User: How can an antibody grip a site that combines greasy helical surfaces with a polar, positively charged loop? The target is queuine tRNA-ribosyltransferase from an Oscillospiraceae bacterium.

Target: MPSRNARHGNLFTWNGIMNIMNAKYEKDPEPIDRHCGCPTCRSFSRAYIRHLFKAKEMLAMRLCVLHNLYFYNELMAKIRESIQNDSFDIFMESNVYRLGERI

Starting Fv: VH: QVQLQESGPGLVKPSETLSLTCTVSGYSIIIGGSWNWIRQPFGKGLEWMGYIDYSGNTEFNPSLKNRVTISRDTSKNQFSLKLSSVTAADTAVYYCARGILDDILDYWGQGTTVTVSS VL: DIQMTQSPSSLSASVGDRVTITCRASQDIGLFLNWYQQKPGKAPKLLIYYLDLLESGVPSRFSGSGSGTDYTFTISSLQPEDIATYFCQQSWEDPLTFGGGTKLEIK

Modelled complex:
Amino acid sequence: MPSRNARHGNLFTWNGIMNIMNAKYEKDPEPIDRHCGCPTCRSFSRAYIRHLFKAKEMLAMRLCVLHNLYFYNELMAKIRESIQNDSFDIFMESNVYRLGERI
Amino acid sequence: QVQLQESGPGLVKPSETLSLTCTVSGYSIIIGGSWNWIRQPFGKGLEWMGYIDYSGNTEFNPSLKNRVTISRDTSKNQFSLKLSSVTAADTAVYYCARGILDDILDYWGQGTTVTVSS
Amino acid sequence: DIQMTQSPSSLSASVGDRVTITCRASQDIGLFLNWYQQKPGKAPKLLIYYLDLLESGVPSRFSGSGSGTDYTFTISSLQPEDIATYFCQQSWEDPLTFGGGTKLEIK
């Protein structure tokens, strides 16, 4: 679980780490992560968030912080579940590489 | 519940190396987070010294001029501080703390006092 | 390095008073500010993170606000157990830096 991400536009997803400032997101209408239930993903597109960052709006960073905080809480819940189900080693092997990969 | 506990000598002679260990229980230091050292001279403010993170990467406060080394022993779930060439100015309470997300220090040890004196 | 200038350095107030503590950052730090409470002889305890989010178990009388370089910590109705020193901490960039602290006492 990396730290120091939201202030630089780095966002966690279940497919890896994106940087919202990447030009490929300029017109992207999709949420940060389709499977995320956070307020940011429910209401705003990648393109909109990127626009707010370029306009230096505080809202951009707040939306990213909300998403990353939600993701962190979901990850902690999945870790607790894997320990409870005696599958932690499998969970870590299946996810650690992908979650740290930049997309 | 996550708990952190500092240990090490309370008295260190000038010019020697201060060495402290933080023992973490209730959470594995390799799962996540950054594992920080912060110090506080008596009656004064807090100074961040550096961290080692869950993957073994380190960052140090440049004000400490390469005197700081932070390492870990993952088998004991511990991380350690070495501060070389100490002077009386290094007398302080030393805390270890867990950092999460954008450097939120959510769990702290109780602190250990280190006095630098002959 | 980002300097955090905290004021006042000490403060006395009565139970029930509204208490306000400020931190000024030497540059814009956005919402990357945390607040800690430190009781005598104890380690700091996280109260508020990401500018205005309360840590679990922290009473709602505590709040944070601000933007740019100017940040405020508020206790809406001071309680006897709030005697402590309060610190702000920026997490915008390394090295992490703290305000000088505000010692709060009850009169």

Expert: It must bury nonpolar surface without leaving polar groups stranded. Every structure and effect here is computed by prediction, not measured. Numbering is sequential along each chain; HC and LC mark the antibody's heavy and light chains, and unmarked residues are the target's.

User: HC G32 and S34 make no steady contact. What about HC G32->L with S34->T?

Expert: Predicted binding is stronger, and this becomes the parent. HC L32 packs against F12 and L99, probably covering bare hydrophobic surface. HC T34 makes no steady contact, though neither substitution is tested alone.

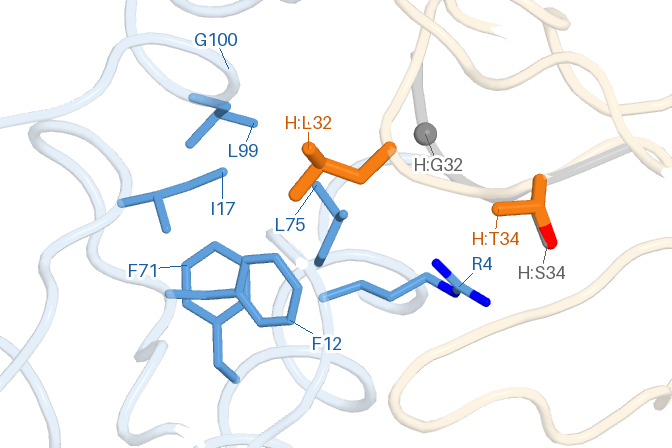
HC G32->L and S34->T near target F12 and L99, with old side chains gray (overlaid on the new pose), new ones orange and target residues blue. Only one of the repeated predictions is pictured each time, with dashes for its possible hydrogen bonds; the discussion ignores those that don't recur across predictions.

User: Next come HC I31->F and D103->S. The isoleucine touches I79, F88 and M92; the aspartate pairs with R4.

Expert: The calculation shows no clear preference, so the parent stays. HC F31 spreads across L75, I79, F91, N95, V96 and L99, while HC S103 trades the salt bridge for hydrogen bonds to the S3 backbone. Gains and losses may cancel.

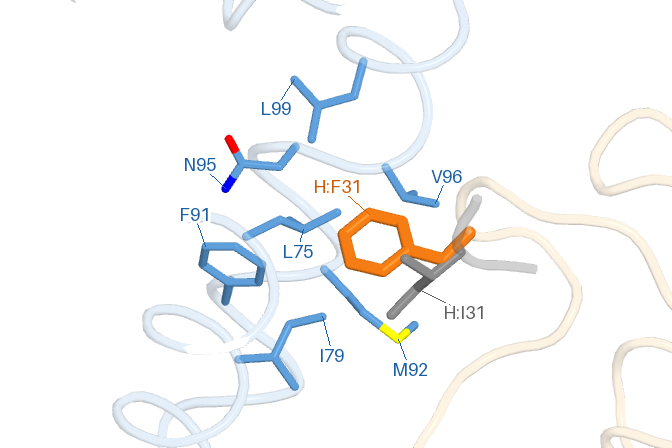
HC I31->F among target L75, F91 and V96.

User: And HC T34->I, HC L101->R and LC E93->D? The threonine has no steady partner, the leucine contacts N68, L69 and Y72, and the glutamate grazes R7.

Expert: The modelled interface deteriorates sharply. HC I34 reaches R4 and LC D93 pairs with R7, but HC R101 loses N68. Placing a charge against L69 and Y72 is a plausible cost.

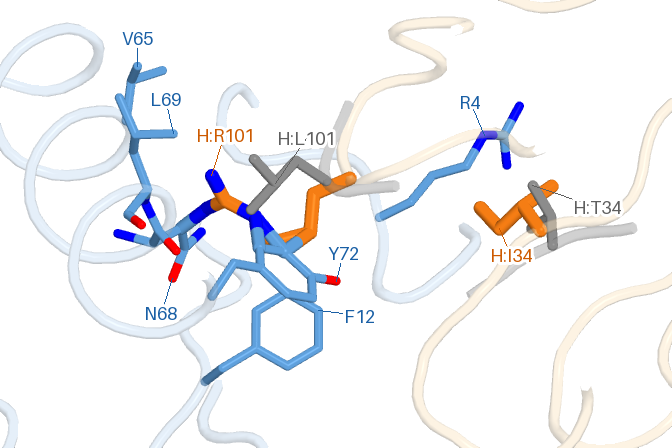
HC L101->R and T34->I with target R4, L69 and Y72.

User: Suppose HC I31->F and D103->S return alongside HC G33->H, where glycine has no steady contact.

Expert: Predicted affinity is higher, and all three substitutions carry forward. HC H33 lies against Y72. Since the other two were neutral together, the histidine makes the difference in this background, probably through ring packing.

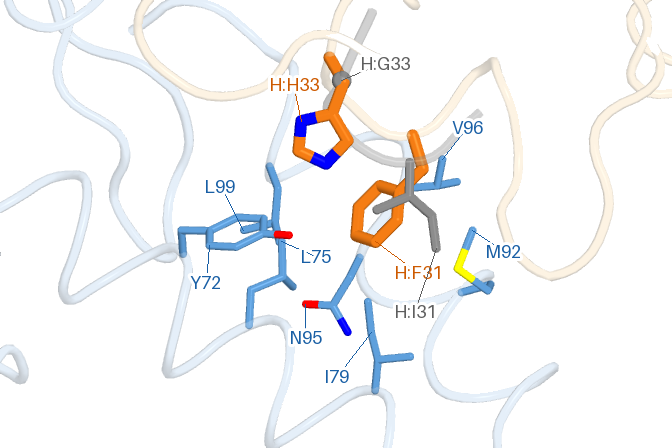
HC I31->F and G33->H beside target Y72, L75 and V96.

User: Take HC F31->L, HC R98->F and LC D94->Y. The phenylalanine nestles among L75, F91, M92, V96 and L99, the arginine hydrogen-bonds to Y72, and the aspartate pairs with R4.

Expert: This candidate is strongly disfavored by the calculation. HC L31 gains I79 but loses F91 and L99, and neither new aromatic finds a steady partner. Reduced packing and lost polar bonds could both contribute.

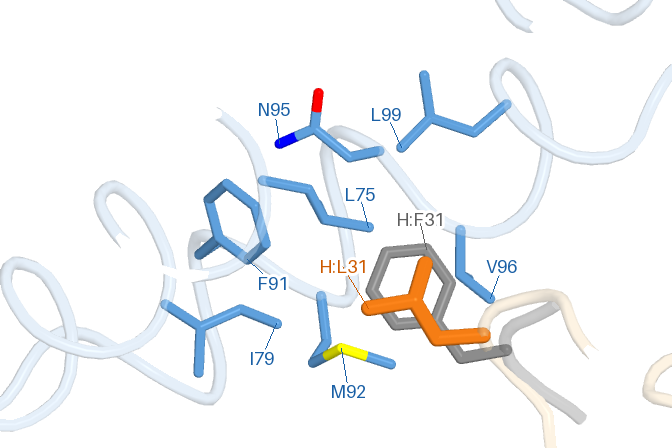
HC F31->L near target L75, F91 and L99.

User: What of HC Y54->L with L101->F? The tyrosine bonds to the G100 backbone; the leucine adds an N5 backbone bond to its helix packing.

Expert: Predicted binding is much weaker. HC F101 keeps those contacts and adds F12, but HC L54 touches M1 instead of G100, and HC S103 loses its bonds to S3. The extra packing apparently cannot offset those losses.

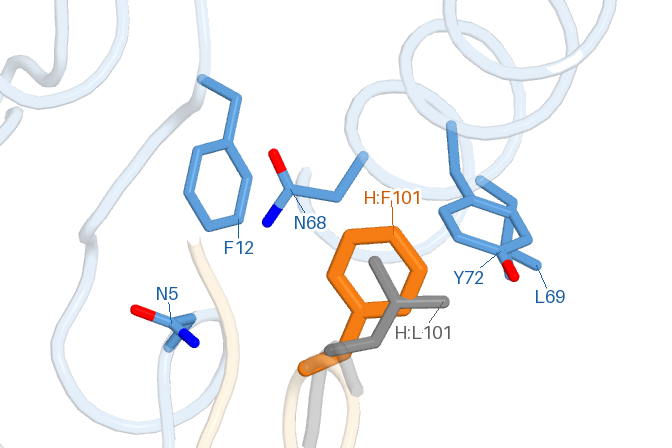
HC L101->F with target F12, L69 and Y72.

User: How about HC F31->W, in that hydrophobic cluster, with LC D94->E, at the R4 salt bridge?

Expert: The pair is predicted to destabilize the complex. LC E94 retains R4 and bonds to S3. HC W31 shifts toward I79 and F88, leaving L75 and L99, so the larger ring may fit less well.

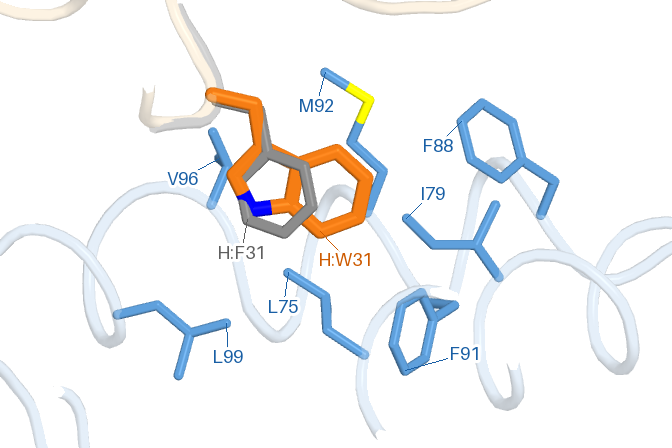
HC F31->W among target I79, F88 and F91.

User: HC H33 rests on Y72, and LC L96 only brushes R4. What do HC H33->W and LC L96->Y do?

Expert: The modelled interface improves, giving a new parent. HC W33 spans F12 and Y72, and LC Y96 hydrogen-bonds to S3. Either the broader ring or the added bond could be responsible.

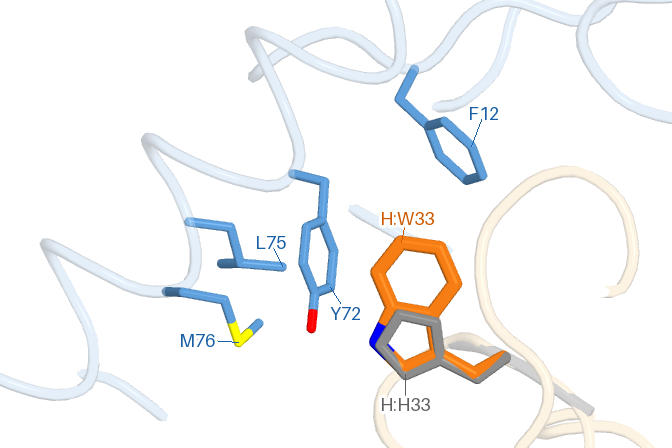
HC H33->W with target F12 and Y72.

User: Consider HC Y27->F with D102->A. The tyrosine skims L75, M76 and I79; the aspartate bonds to the backbone of N5 and A6.

Expert: Predicted affinity is far lower. The pose shifts, leaving HC F27 grazing I79 and HC A102 grazing S3. Alanine's side chain cannot accept hydrogen bonds, so the loop probably loses an anchor.

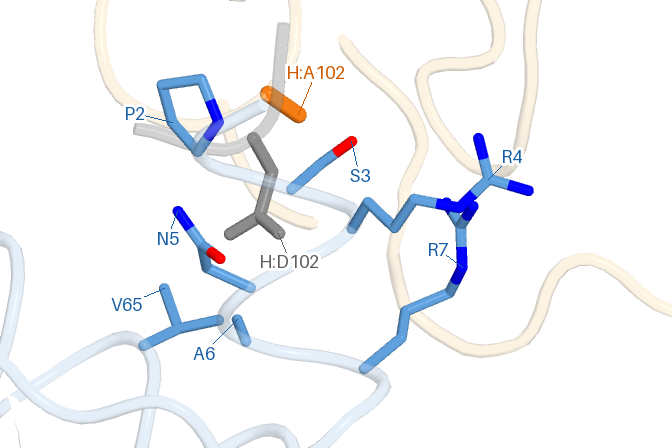
HC D102->A beside target N5 and A6.

User: What about HC E59->T, HC L101->Y and LC L31->N? The glutamate brushes M1, the HC leucine contacts N5, N68, L69 and Y72, and the LC leucine covers V65.

Expert: The calculation heavily disfavors them. No reliable pose emerges, so contacts cannot explain why.

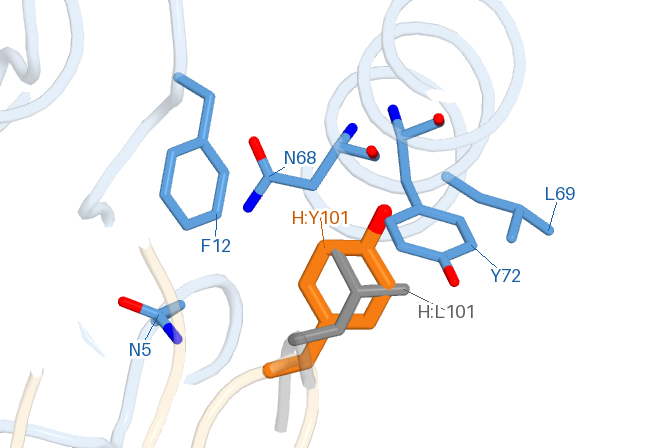
HC L101->Y overlaid on the parent's pose near target L69 and Y72.

User: HC I100 leans on Y72, and LC E93 now pairs with R7. How do HC I100->L and LC E93->L fare?

Expert: They are predicted to destabilize the complex greatly. HC L100 keeps Y72, but its neighbors loosen: HC L101 loses Y72 and HC D102 its A6 bond. LC L93 forfeits the salt bridge. Altered loop shape and lost charge may both matter.

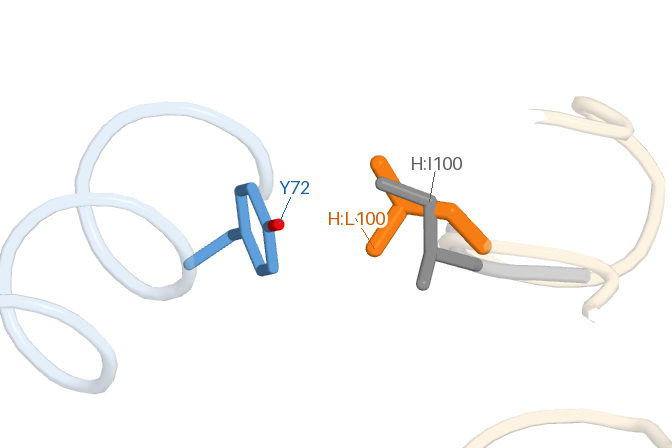
HC I100->L against target Y72.

User: And HC I30->P with Y51->E? The isoleucine touches V96; the tyrosine hydrogen-bonds to S3.

Expert: Predicted binding is weaker. HC E51 pairs with R4, but HC P30 merely skims M92 and the pose moves, separating HC F31 from F91 and HC W33 from F12. The salt bridge seems insufficient compensation.

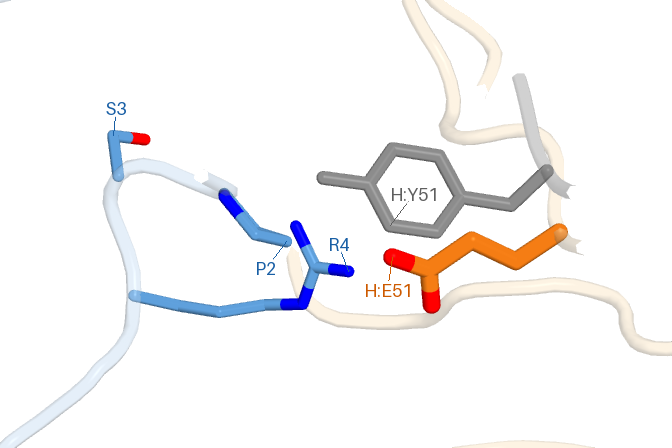
HC Y51->E near target S3 and R4.

User: Suppose HC Y51->W and D102->T replace those same partners of S3, N5 and A6.

Expert: The modelled interface deteriorates badly, with no dependable pose. Disrupted hydrogen bonding to the loop is possible, but there are no contacts to confirm it.

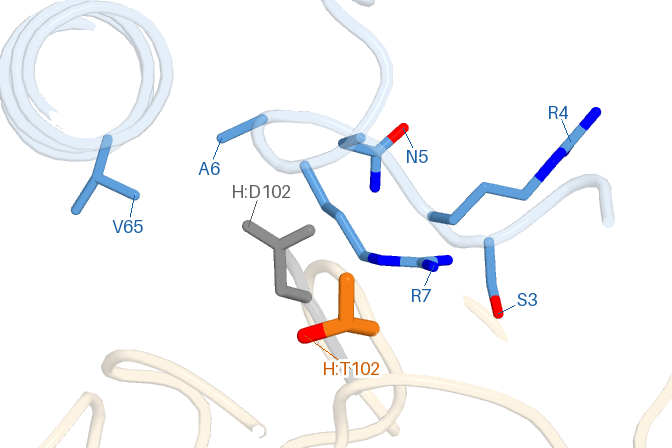
HC D102->T overlaid on the parent's pose beside target N5 and A6.

User: HC S103 bonds to S3, and LC Y49 covers L69. What follows from HC S103->A and LC Y49->F?

Expert: Predicted affinity is essentially unchanged, and the parent is retained. HC A103 bonds to S3 backbone to backbone, and LC F49 still covers L69, suggesting both hydroxyls are dispensable.

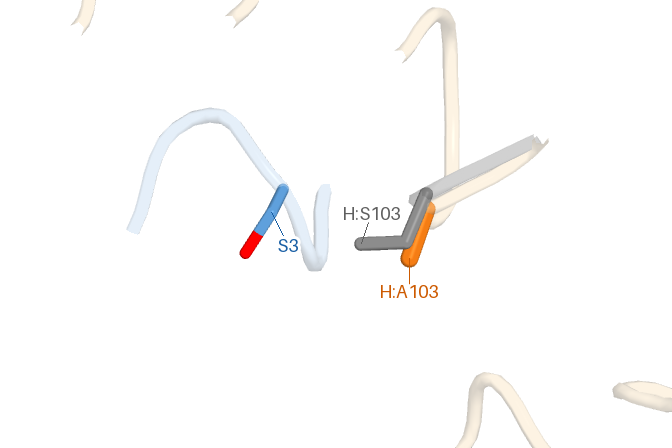
HC S103->A beside target S3.

User: What about HC E59->Y, HC L101->N and LC E93->I, changing the residues near M1, the L69 patch and R7, respectively?

Expert: Predicted binding is far weaker. The pose is too uncertain to apportion blame, although a hydrophobic side chain and a salt-bridging carboxylate are both removed.

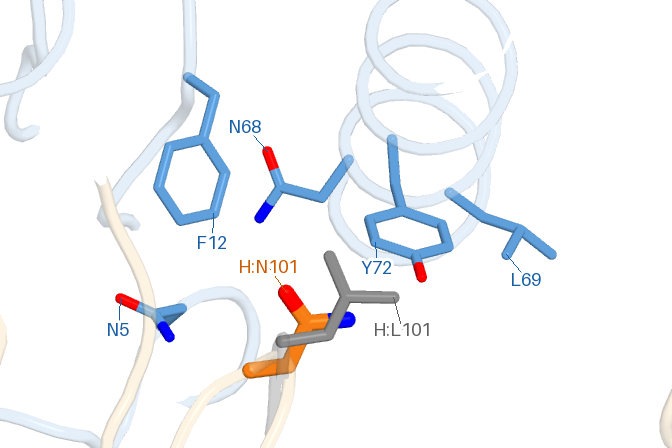
HC L101->N overlaid on the parent's pose near target L69 and Y72.

User: LC Y50 contacts V65. How does LC Y50->F fare with E93->D, at the R7 salt bridge?

Expert: The modelled interface holds about level, so neither is adopted. LC F50 keeps V65, and LC D93 pairs with R4 instead, perhaps an equivalent exchange.

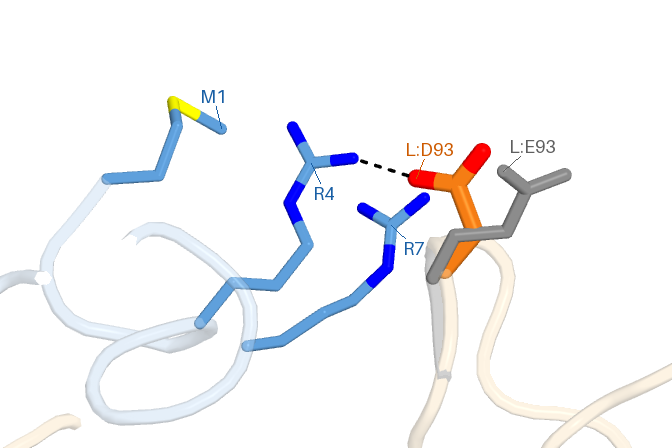
LC E93->D with target R4 and R7.

User: Which design comes out best, and what does this target want?

Expert: The best carries HC I31->F, G32->L, G33->W, S34->T and D103->S, plus LC L96->Y. Its modelled interface is confident, and predicted binding is much stronger than at the start.

Best design: VH: QVQLQESGPGLVKPSETLSLTCTVSGYSIIFLWTWNWIRQPFGKGLEWMGYIDYSGNTEFNPSLKNRVTISRDTSKNQFSLKLSSVTAADTAVYYCARGILDSILDYWGQGTTVTVSS VL: DIQMTQSPSSLSASVGDRVTITCRASQDIGLFLNWYQQKPGKAPKLLIYYLDLLESGVPSRFSGSGSGTDYTFTISSLQPEDIATYFCQQSWEDPYTFGGGTKLEIK

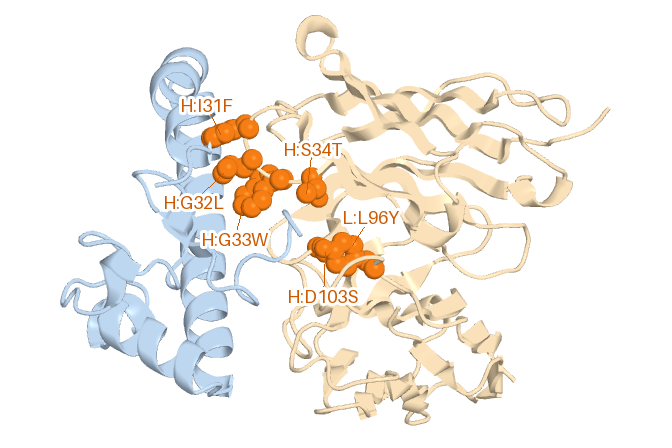
The final complex, with the target pale blue, the binder pale orange and side chains differing from the start as orange spheres.

On the helical face, the predictions favor hydrophobic coverage: HC F31 among L75, F91 and V96, HC L32 on L99, HC W33 across F12 and Y72, and HC I100 and L101 around Y72. HC R98 and Y54 add hydrogen bonds to Y72 and G100.

Along the loop, they favor polar partners: HC D102 for the N5 and A6 backbone, tyrosines at HC 51 and LC 96 for S3, and an acid at LC 93 for the arginines. Serine or alanine suits HC 103, and tyrosine or phenylalanine suits LC 49 and 50.

They argue against resizing HC F31, replacing HC L101 or D102, or making LC 93 hydrophobic, although each of those substitutions appears only alongside others.